# A minibinder against a TetR-type helix-turn-helix protein

The binder covers a mostly helical surface of an HTH tetR-type domain-containing protein from Actinomycetes. Leucines, valines and alanines make up much of this surface, with polar and charged side chains alongside them. Nothing here is measured: the structures are computed, and every statement about binding is a prediction drawn from them.

Target sequence: MGHHGWRGNPPGTEREARRRIVEAATACIDRVGLAKTSLSDVAAEAGVTRQTVYRYFPSLADILSAVALDRVEEFAGRMERHLAAFADPAEVAVESVVFGVRAVPDEPYLGLLLKAGEADVFTVAVTSAQSFALGARILRNVPVDWAAVGVTTDDDFEGLAEMLMRLFLSFLQYPSTPAHTDERLRAMVRRWIGPALTARP

Starting binder sequence: KKKDDDDDDDDDDDKKRLLKLRKELEDQWKDNQKAFEKVKKAKKKSGKGGKDGSVAAIIDELAVMLFAAAMLAVLLVVFAHR

The predicted pose of the binder on its target:
């Protein structure tokens, strides 16, 4: 074991080592559940000693925070890539709402949260200042001319992110009956929100 | 009885582990929230939003970690009932 740590394929960087431990933890949680997952189980799954895991993550809570961070960063990356296809700020706003409404229920853990009736925890998290900062980062990273439509300061991006997240949350948790198609939702957001994000004299 | 006692003890031990883990995550969340507010105040005081790359990166990391901690509180509920 010692001379064959990492199953003979050691990581080249600390970041890669952390990533493999996070992947091992995810596999353990999926197999036996969170309550039955220990640092020793994660070490065995990653092919290392418990002491090696501890070097990167002092506790199971630290590993679980890293698992959740990985999931949130993966979701943010997918949203940024989706939004990069759109040429102007108004369409980015439309598509951010539609993407959120359609993608969040399919997330492995967030979707279960909504179905399990823990919507209050989800709502508190989504309407936090930290979530608005994340939303602002996503909008900033989309390569459109935000300045042309008056979105220039941190407060502008955070305010826009807050409004889009509150719209997304409302449609997600309290859909119309029957629920809107993607096309209907796009039309509504484009009609009533889009004009605020056009270049005006 | 043995089967009933074993099942109840195992479930109680699992719930104790999850409650301890939840408290550790909640404590991490509170600490990260305080750190986020300090960094946000320092950024606004400086008036250099977006130019200080290390401050902006710290805000982004803290925001994502706090979001993740809320998501982990959810995992505790979902997996405790599975």
């Amino acid at each position: 074991m010692g001379h064959h740590g990492w199953r003979g394929n050691p990581p080249g960087t600390e970041r890669e080592a952390r990533r493999r431990i996070v992947e091992a933890a995810t596999a353990c949680i999926d197999r036996v559940g969170l309550a039955k997952t220990s640092l020793s189980d994660v070490a065995a799954e990653a092919g290392v000693t418990r002491q090696t895991v501890y070097r990167y993550f002092p506790s199971l809570a630290d590993i679980l925070s890293a698992v959740a961070l990985d999931r949130v960063e993966e979701f943010a990356g997918r949203m940024e890539r989706h939004l990069a296809a759109f040429a102007d700020p108004a369409e980015v706003a439309v598509e951010s709402v539609v993407f959120g409404v359609r993608a969040v229920p399919d997330e492995p853990y967030l979707g279960l949260l909504l179905k399990a009736g823990e919507a209050d925890v989800f709502t508190v998290a989504v309407t936090s200042a930290q979530s608005f900062a994340l939303g602002a980062r996503i909008l900033r990273n989309v390569p459109v001319d935000w300045a042309a439509v008056g979105v220039t300061t941190d407060d502008d991006f955070e305010g826009l992110a807050e409004m889009l997240m509150r719209l997304f949350l409302s449609f997600l948790q309290y859909p119309s009956t029957p629920a809107h198609t993607d096309e209907r939702l796009r039309a509504m957001v484009r009609r009533w929100i889009g004009p605020a994000l056009t270049a005006r004299p | 009885k043995k089967k009933d006692d074993d099942d109840d003890d195992d479930d109680d031990d699992d719930k104790k582990r999850l409650l301890k883990l939840r408290k550790e995550l909640e404590d991490q969340w509170k600490d990260n929230q305080k750190a986020f507010e300090k960094v946000k105040k320092a950024k606004k005081k400086s008036g250099k939003g977006g130019k200080d790359g290390s401050v902006a990166a710290i805000i982004d990391e803290l925001a994502v970690m706090l979001f993740a901690a809320a998501m982990l509180a959810v995992l505790l509920v979902v997996f405790a009932h599975r």

In the starting design, binder helix 3 lies along hydrophobic target residues, including L34, L69, V72 and L113. Helix 2 runs past target K36, A61 and D62 and reaches D154 and E158. Each mutant is built on, and compared with, the best design so far.

## Helix 3 and the hydrophobic surface

F79L is predicted to be neutral. Near the binder's C terminus, phenylalanine rests against target L34, whereas the smaller leucine only grazes it. The aromatic ring therefore seems dispensable, but the swap is not kept.

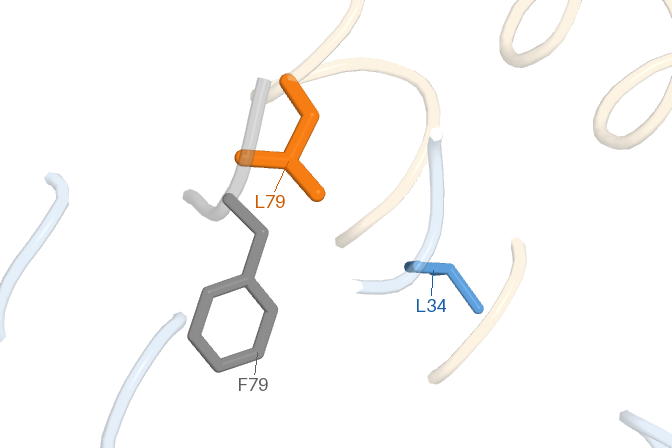
F79L beside target L34, with the old binder overlaid on the new pose; in the close-ups, the old side chain is gray, the new one orange and target residues blue. Here and below, any dashes link polar atoms that lie close in one sampled model; some don't hold up in repeat predictions, and the text doesn't count them.

L75I likewise leaves predicted binding about the same. Isoleucine preserves the leucine's contact with target Y109 and adds L113, while binder Q33 gains a hydrogen bond to target Q130. These additions bring no clear benefit, and the starting design stays in place.

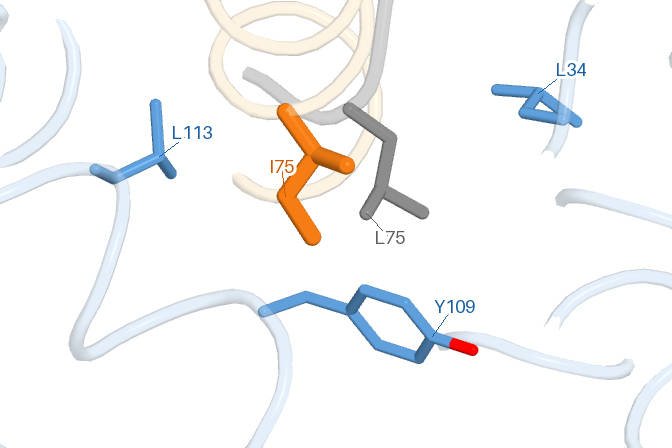
L75I with target L34, Y109 and L113.

The mutant combining D10E, A56L, A69I and V74I is predicted to bind better. In helix 3, L56 packs against target R140 and I69 just reaches target S65, where neither alanine had a steady contact. I74 retains the valine's partners, target L113 and V121. In helix 2, E10 loses the aspartate's faint contact with target K36. Elsewhere, binder D60 forms a salt bridge with target R140, binder L72 meets target L34, and binder Q33 hydrogen-bonds to target Q130. Larger hydrophobic side chains may fill the interface more fully, although no single swap can be credited. All four are carried forward.

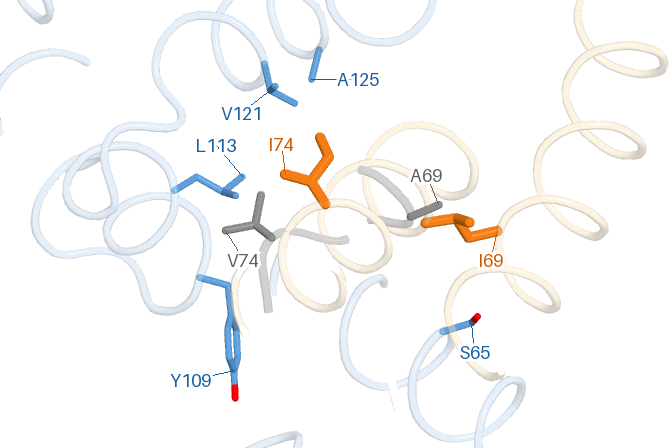
V74I and A69I among target S65, Y109, L113, V121 and A125.

## Helix 2 and neighboring contacts

Q33N, in helix 2, is predicted to be beneficial and joins the best design so far. Both amides hydrogen-bond to target Q130. Asparagine is shorter and may give up less flexibility in making that bond, but the contacts alone do not explain the gain.

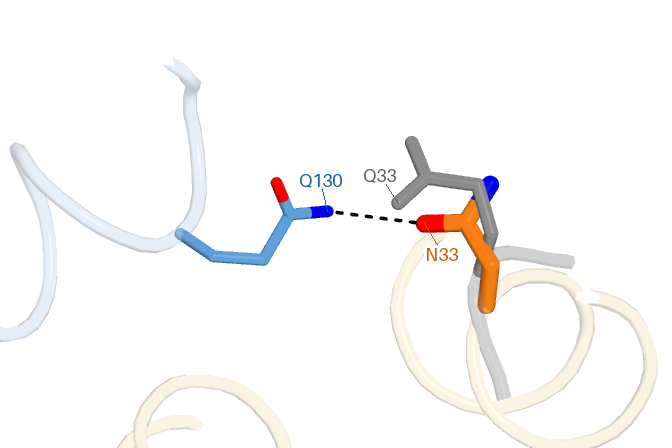
Q33N next to target Q130.

Together, D14Q, E24S, M65W and L66Y are predicted to be deleterious. In helix 2, uncharged Q14 gives up the salt bridge to target K36, and the short S24 hardly reaches target A61, on which the glutamate rested. In helix 3, W65 packs against target S65 and L69, where methionine only brushed L69, and Y66 adds target S128 to the leucine's contact with Q130.

Binder F36 and A63 also gain packing around target A133. However, binder E10 loses a salt bridge to target K36 that it makes in the best design so far, and binder L25 and F67 lose target A61 and S131, respectively. The weakened helix 2 contacts may outweigh the added aromatic packing, though the effects cannot be separated. The mutant is set aside.

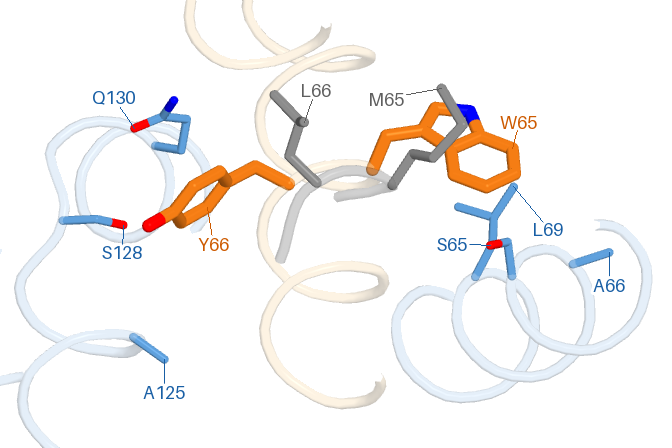
L66Y and M65W with target S65, A66, L69, A125, S128 and Q130.

With Q28K, the design is predicted to bind worse, so glutamine stays. This helix 2 residue hydrogen-bonds to both target D62 and S65. Lysine instead packs against target A61 and D62 and forms a salt bridge with D62, while binder E24 and F79 lose their contacts with target A61 and L34. An amide, which can both donate and accept hydrogen bonds, appears to suit this site better than a positive charge.

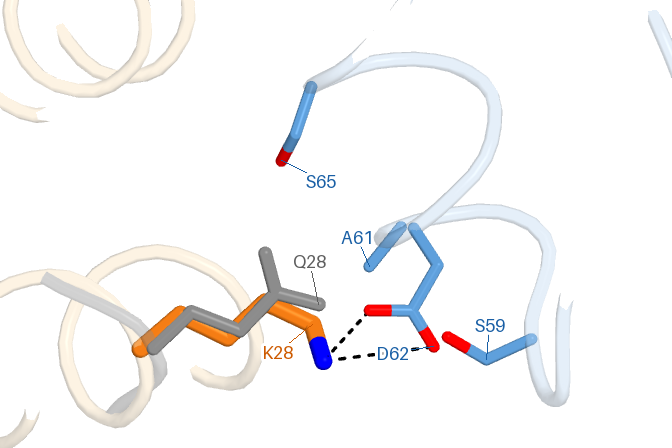
Q28K near target S59, A61, D62 and S65.

## Contacts at target L34 and D62

L76F is predicted to bind far worse and is dropped. The helix 3 leucine sits against target L34, but phenylalanine finds no steady partner. The whole binder shifts: its F36 picks up target A129, while its E24 and V64 lose target A61 and V72. The rigid ring probably does not fit the space that leucine occupies.

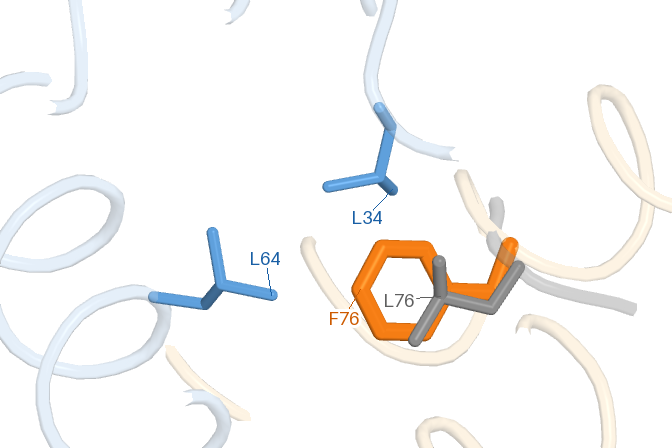
L76F with target L34 and L64.

Q28A is also predicted to be strongly deleterious and is not retained. Alanine cannot make the glutamine's hydrogen bonds to target D62 and S65, and the binder no longer has a reliably modelled placement. Together with the lysine result, this suggests that these bonds help position helix 2.

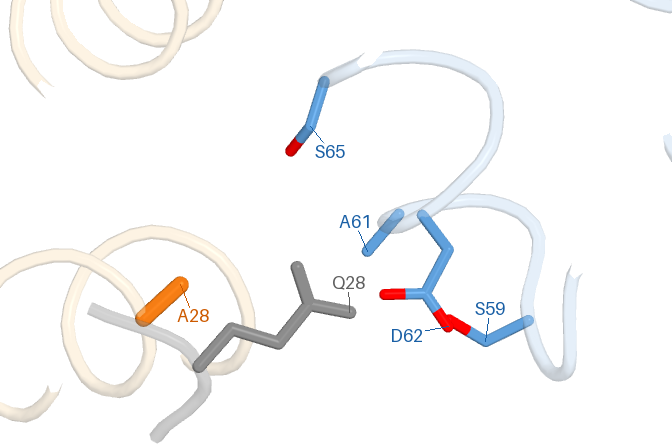
Q28A alongside target S59, A61, D62 and S65.

## The binder loop and helix 3

The loop swap K48Y is predicted to bind worse. Neither lysine nor tyrosine has a steady contact with the target, so the contacts leave this result unexplained. Lysine remains.

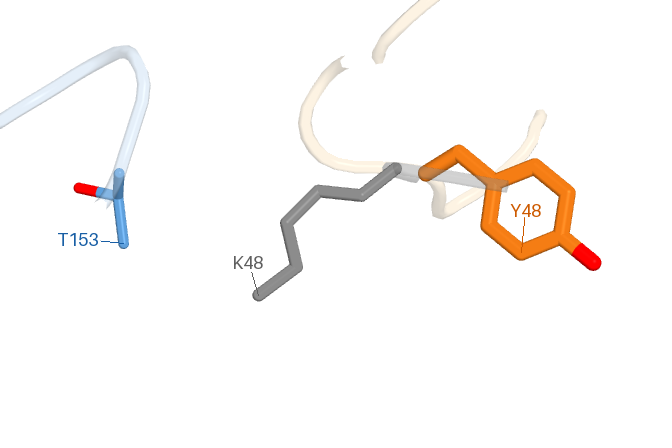
K48Y and target T153.

For L56W, the predicted effect is deleterious. Tryptophan keeps the leucine's packing against target R140 and extends to D154. A bulky ring may be poorly accommodated among these charged residues despite the extra contact, and leucine is retained.

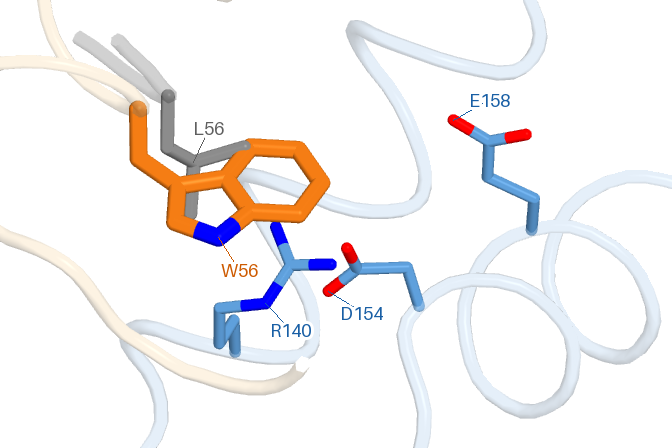
L56W with target R140, D154 and E158.

L66Q, too, is predicted to bind worse and is discarded. Both side chains pack against target Q130, but glutamine gains no hydrogen bond there. Partly burying an amide without a partner could be less favorable than burying leucine.

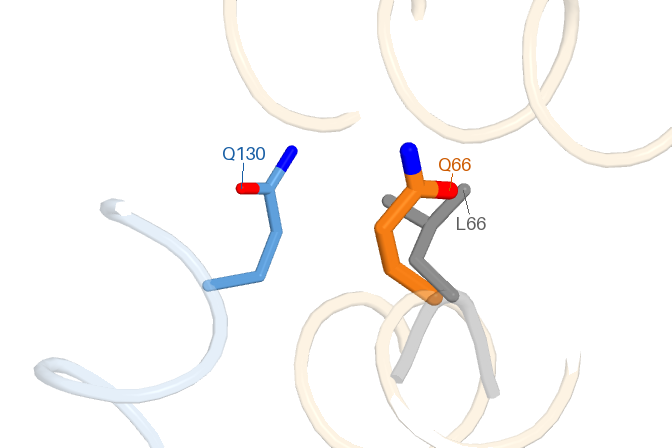
L66Q beside target Q130.

## Contacts along both helices

The combination of D14E, R22Y, Q28M and I74P is predicted to bind far worse. No dependable pose emerges, so new contacts cannot be assigned. Before the swaps, binder D14 pairs with target K36, R22 has no steady partner, Q28 bonds to target D62 and S65, and I74 packs against target L113 and V121. Methionine lacks the Q28 amide and proline tends to disrupt helices, making both plausible causes, though neither is tested alone. None of the swaps is kept.

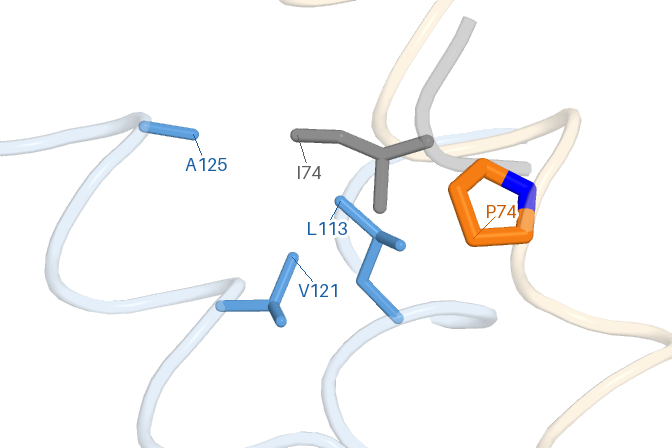
I74P with target L113, V121 and A125, the mutant overlaid on the earlier design's pose.

F79L, now made in a design with five other swaps, is predicted to bind better and is carried forward. This time leucine packs against target L34, as the phenylalanine does. Binder I74 also reaches target A125, although binder R17 comes close to the like charge of target K36. The earlier neutral result suggests that the value of this swap depends on how the rest of helix 3 is seated.

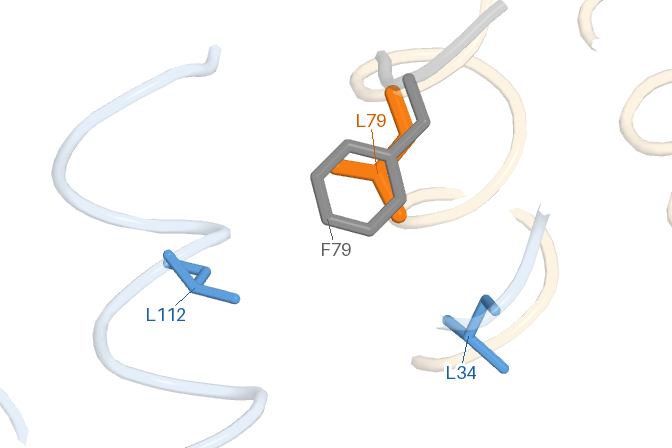
F79L with target L34 and L112.

Predicted binding improves with V64A, which is also kept. The helix 3 valine packs against target L69, V72 and E73, whereas alanine only lightly touches these residues, along with L134 and R137. Neighboring binder M65 now packs against target L69. Replacing a branched side chain with one that favors helices may let this segment settle more comfortably.

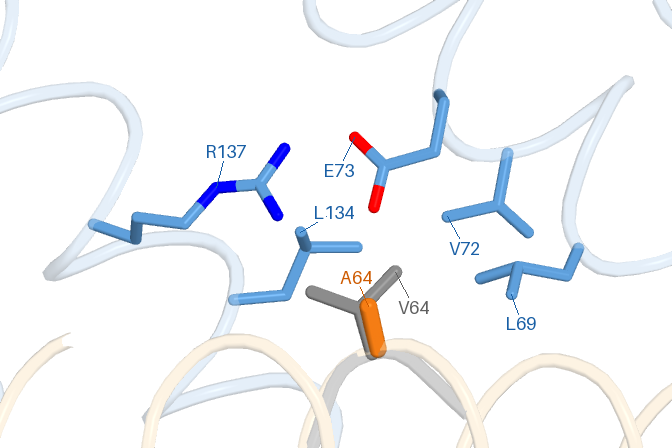
V64A among target L69, V72, E73, L134 and R137.

A mutant carrying E24N, L66F, L75M and L76F is predicted to be strongly deleterious and is set aside. The original binder residues all contact the target: E24 at A61, L66 at Q130, L75 at Y109 and L112, and L76 at L34. The mutant cannot be placed with confidence. L76F is a likely contributor, given its predicted effect alone, but the other swaps may share responsibility.

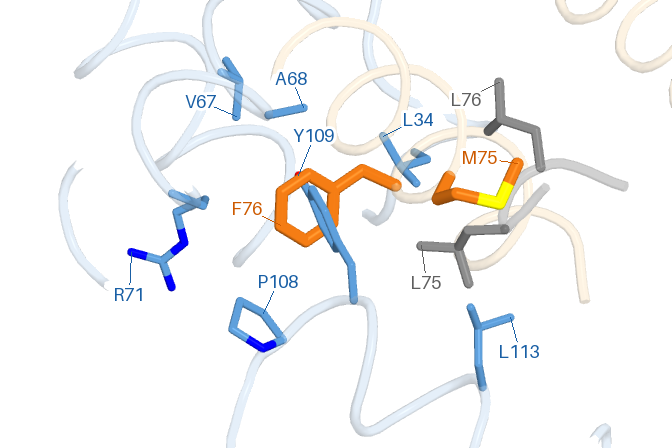
L75M and L76F with target L34, V67, A68, R71, P108, Y109 and L113, the mutant overlaid on the earlier design's pose.

## The interface as a whole

The best design overall carries D10E, Q33N, A56L, V64A, A69I, V74I and F79L. It is predicted to bind far better than the start, with a confidently modelled interface.

Final binder sequence: KKKDDDDDDEDDDDKKRLLKLRKELEDQWKDNNKAFEKVKKAKKKSGKGGKDGSVLAIIDELAAMLFAIAMLAILLVVLAHR

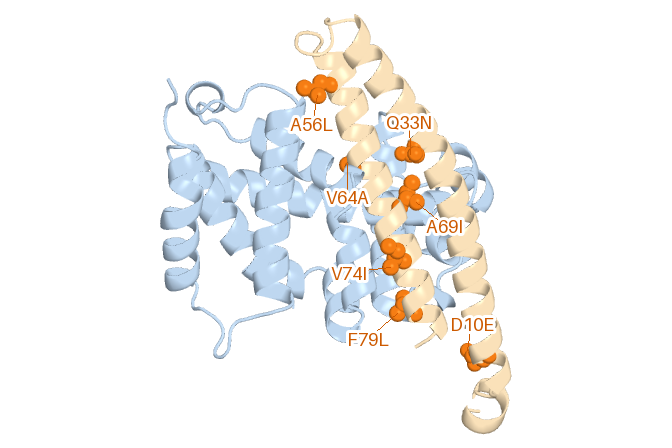
The final complex, with the target pale blue, the binder pale orange and side chains that differ from the start shown as orange spheres.

The predictions favor a largely aliphatic helix 3. Binder L72, L76 and L79 gather around target L34, while M71, I74, L75 and V78 cover the patch that includes target Y109, L112, L113 and V121. Binder F67 supplies an aromatic ring against target V72 and L134. Leucine suits binder positions 56 and 66, and the small alanine is preferred to valine at 64.

On helix 2, the predictions favor glutamine at 28, bonded to target D62 and S65, with binder L18, L21 and L25 providing hydrophobic packing. Asparagine is preferred at 33, although its bond to target Q130 is not among the final model's contacts. Complementary charges complete the interface: binder E10 and D14 pair with target K36, K40 with target E158, K43 with target D154, and helix 3 residue D60 with target R140.

The predictions argue most strongly against removing the amide at binder position 28 or placing phenylalanine at 76. They also disfavor tyrosine at 48, tryptophan at 56 and glutamine at 66. On this surface, a side chain's fit appears to matter more than how much of the target it touches.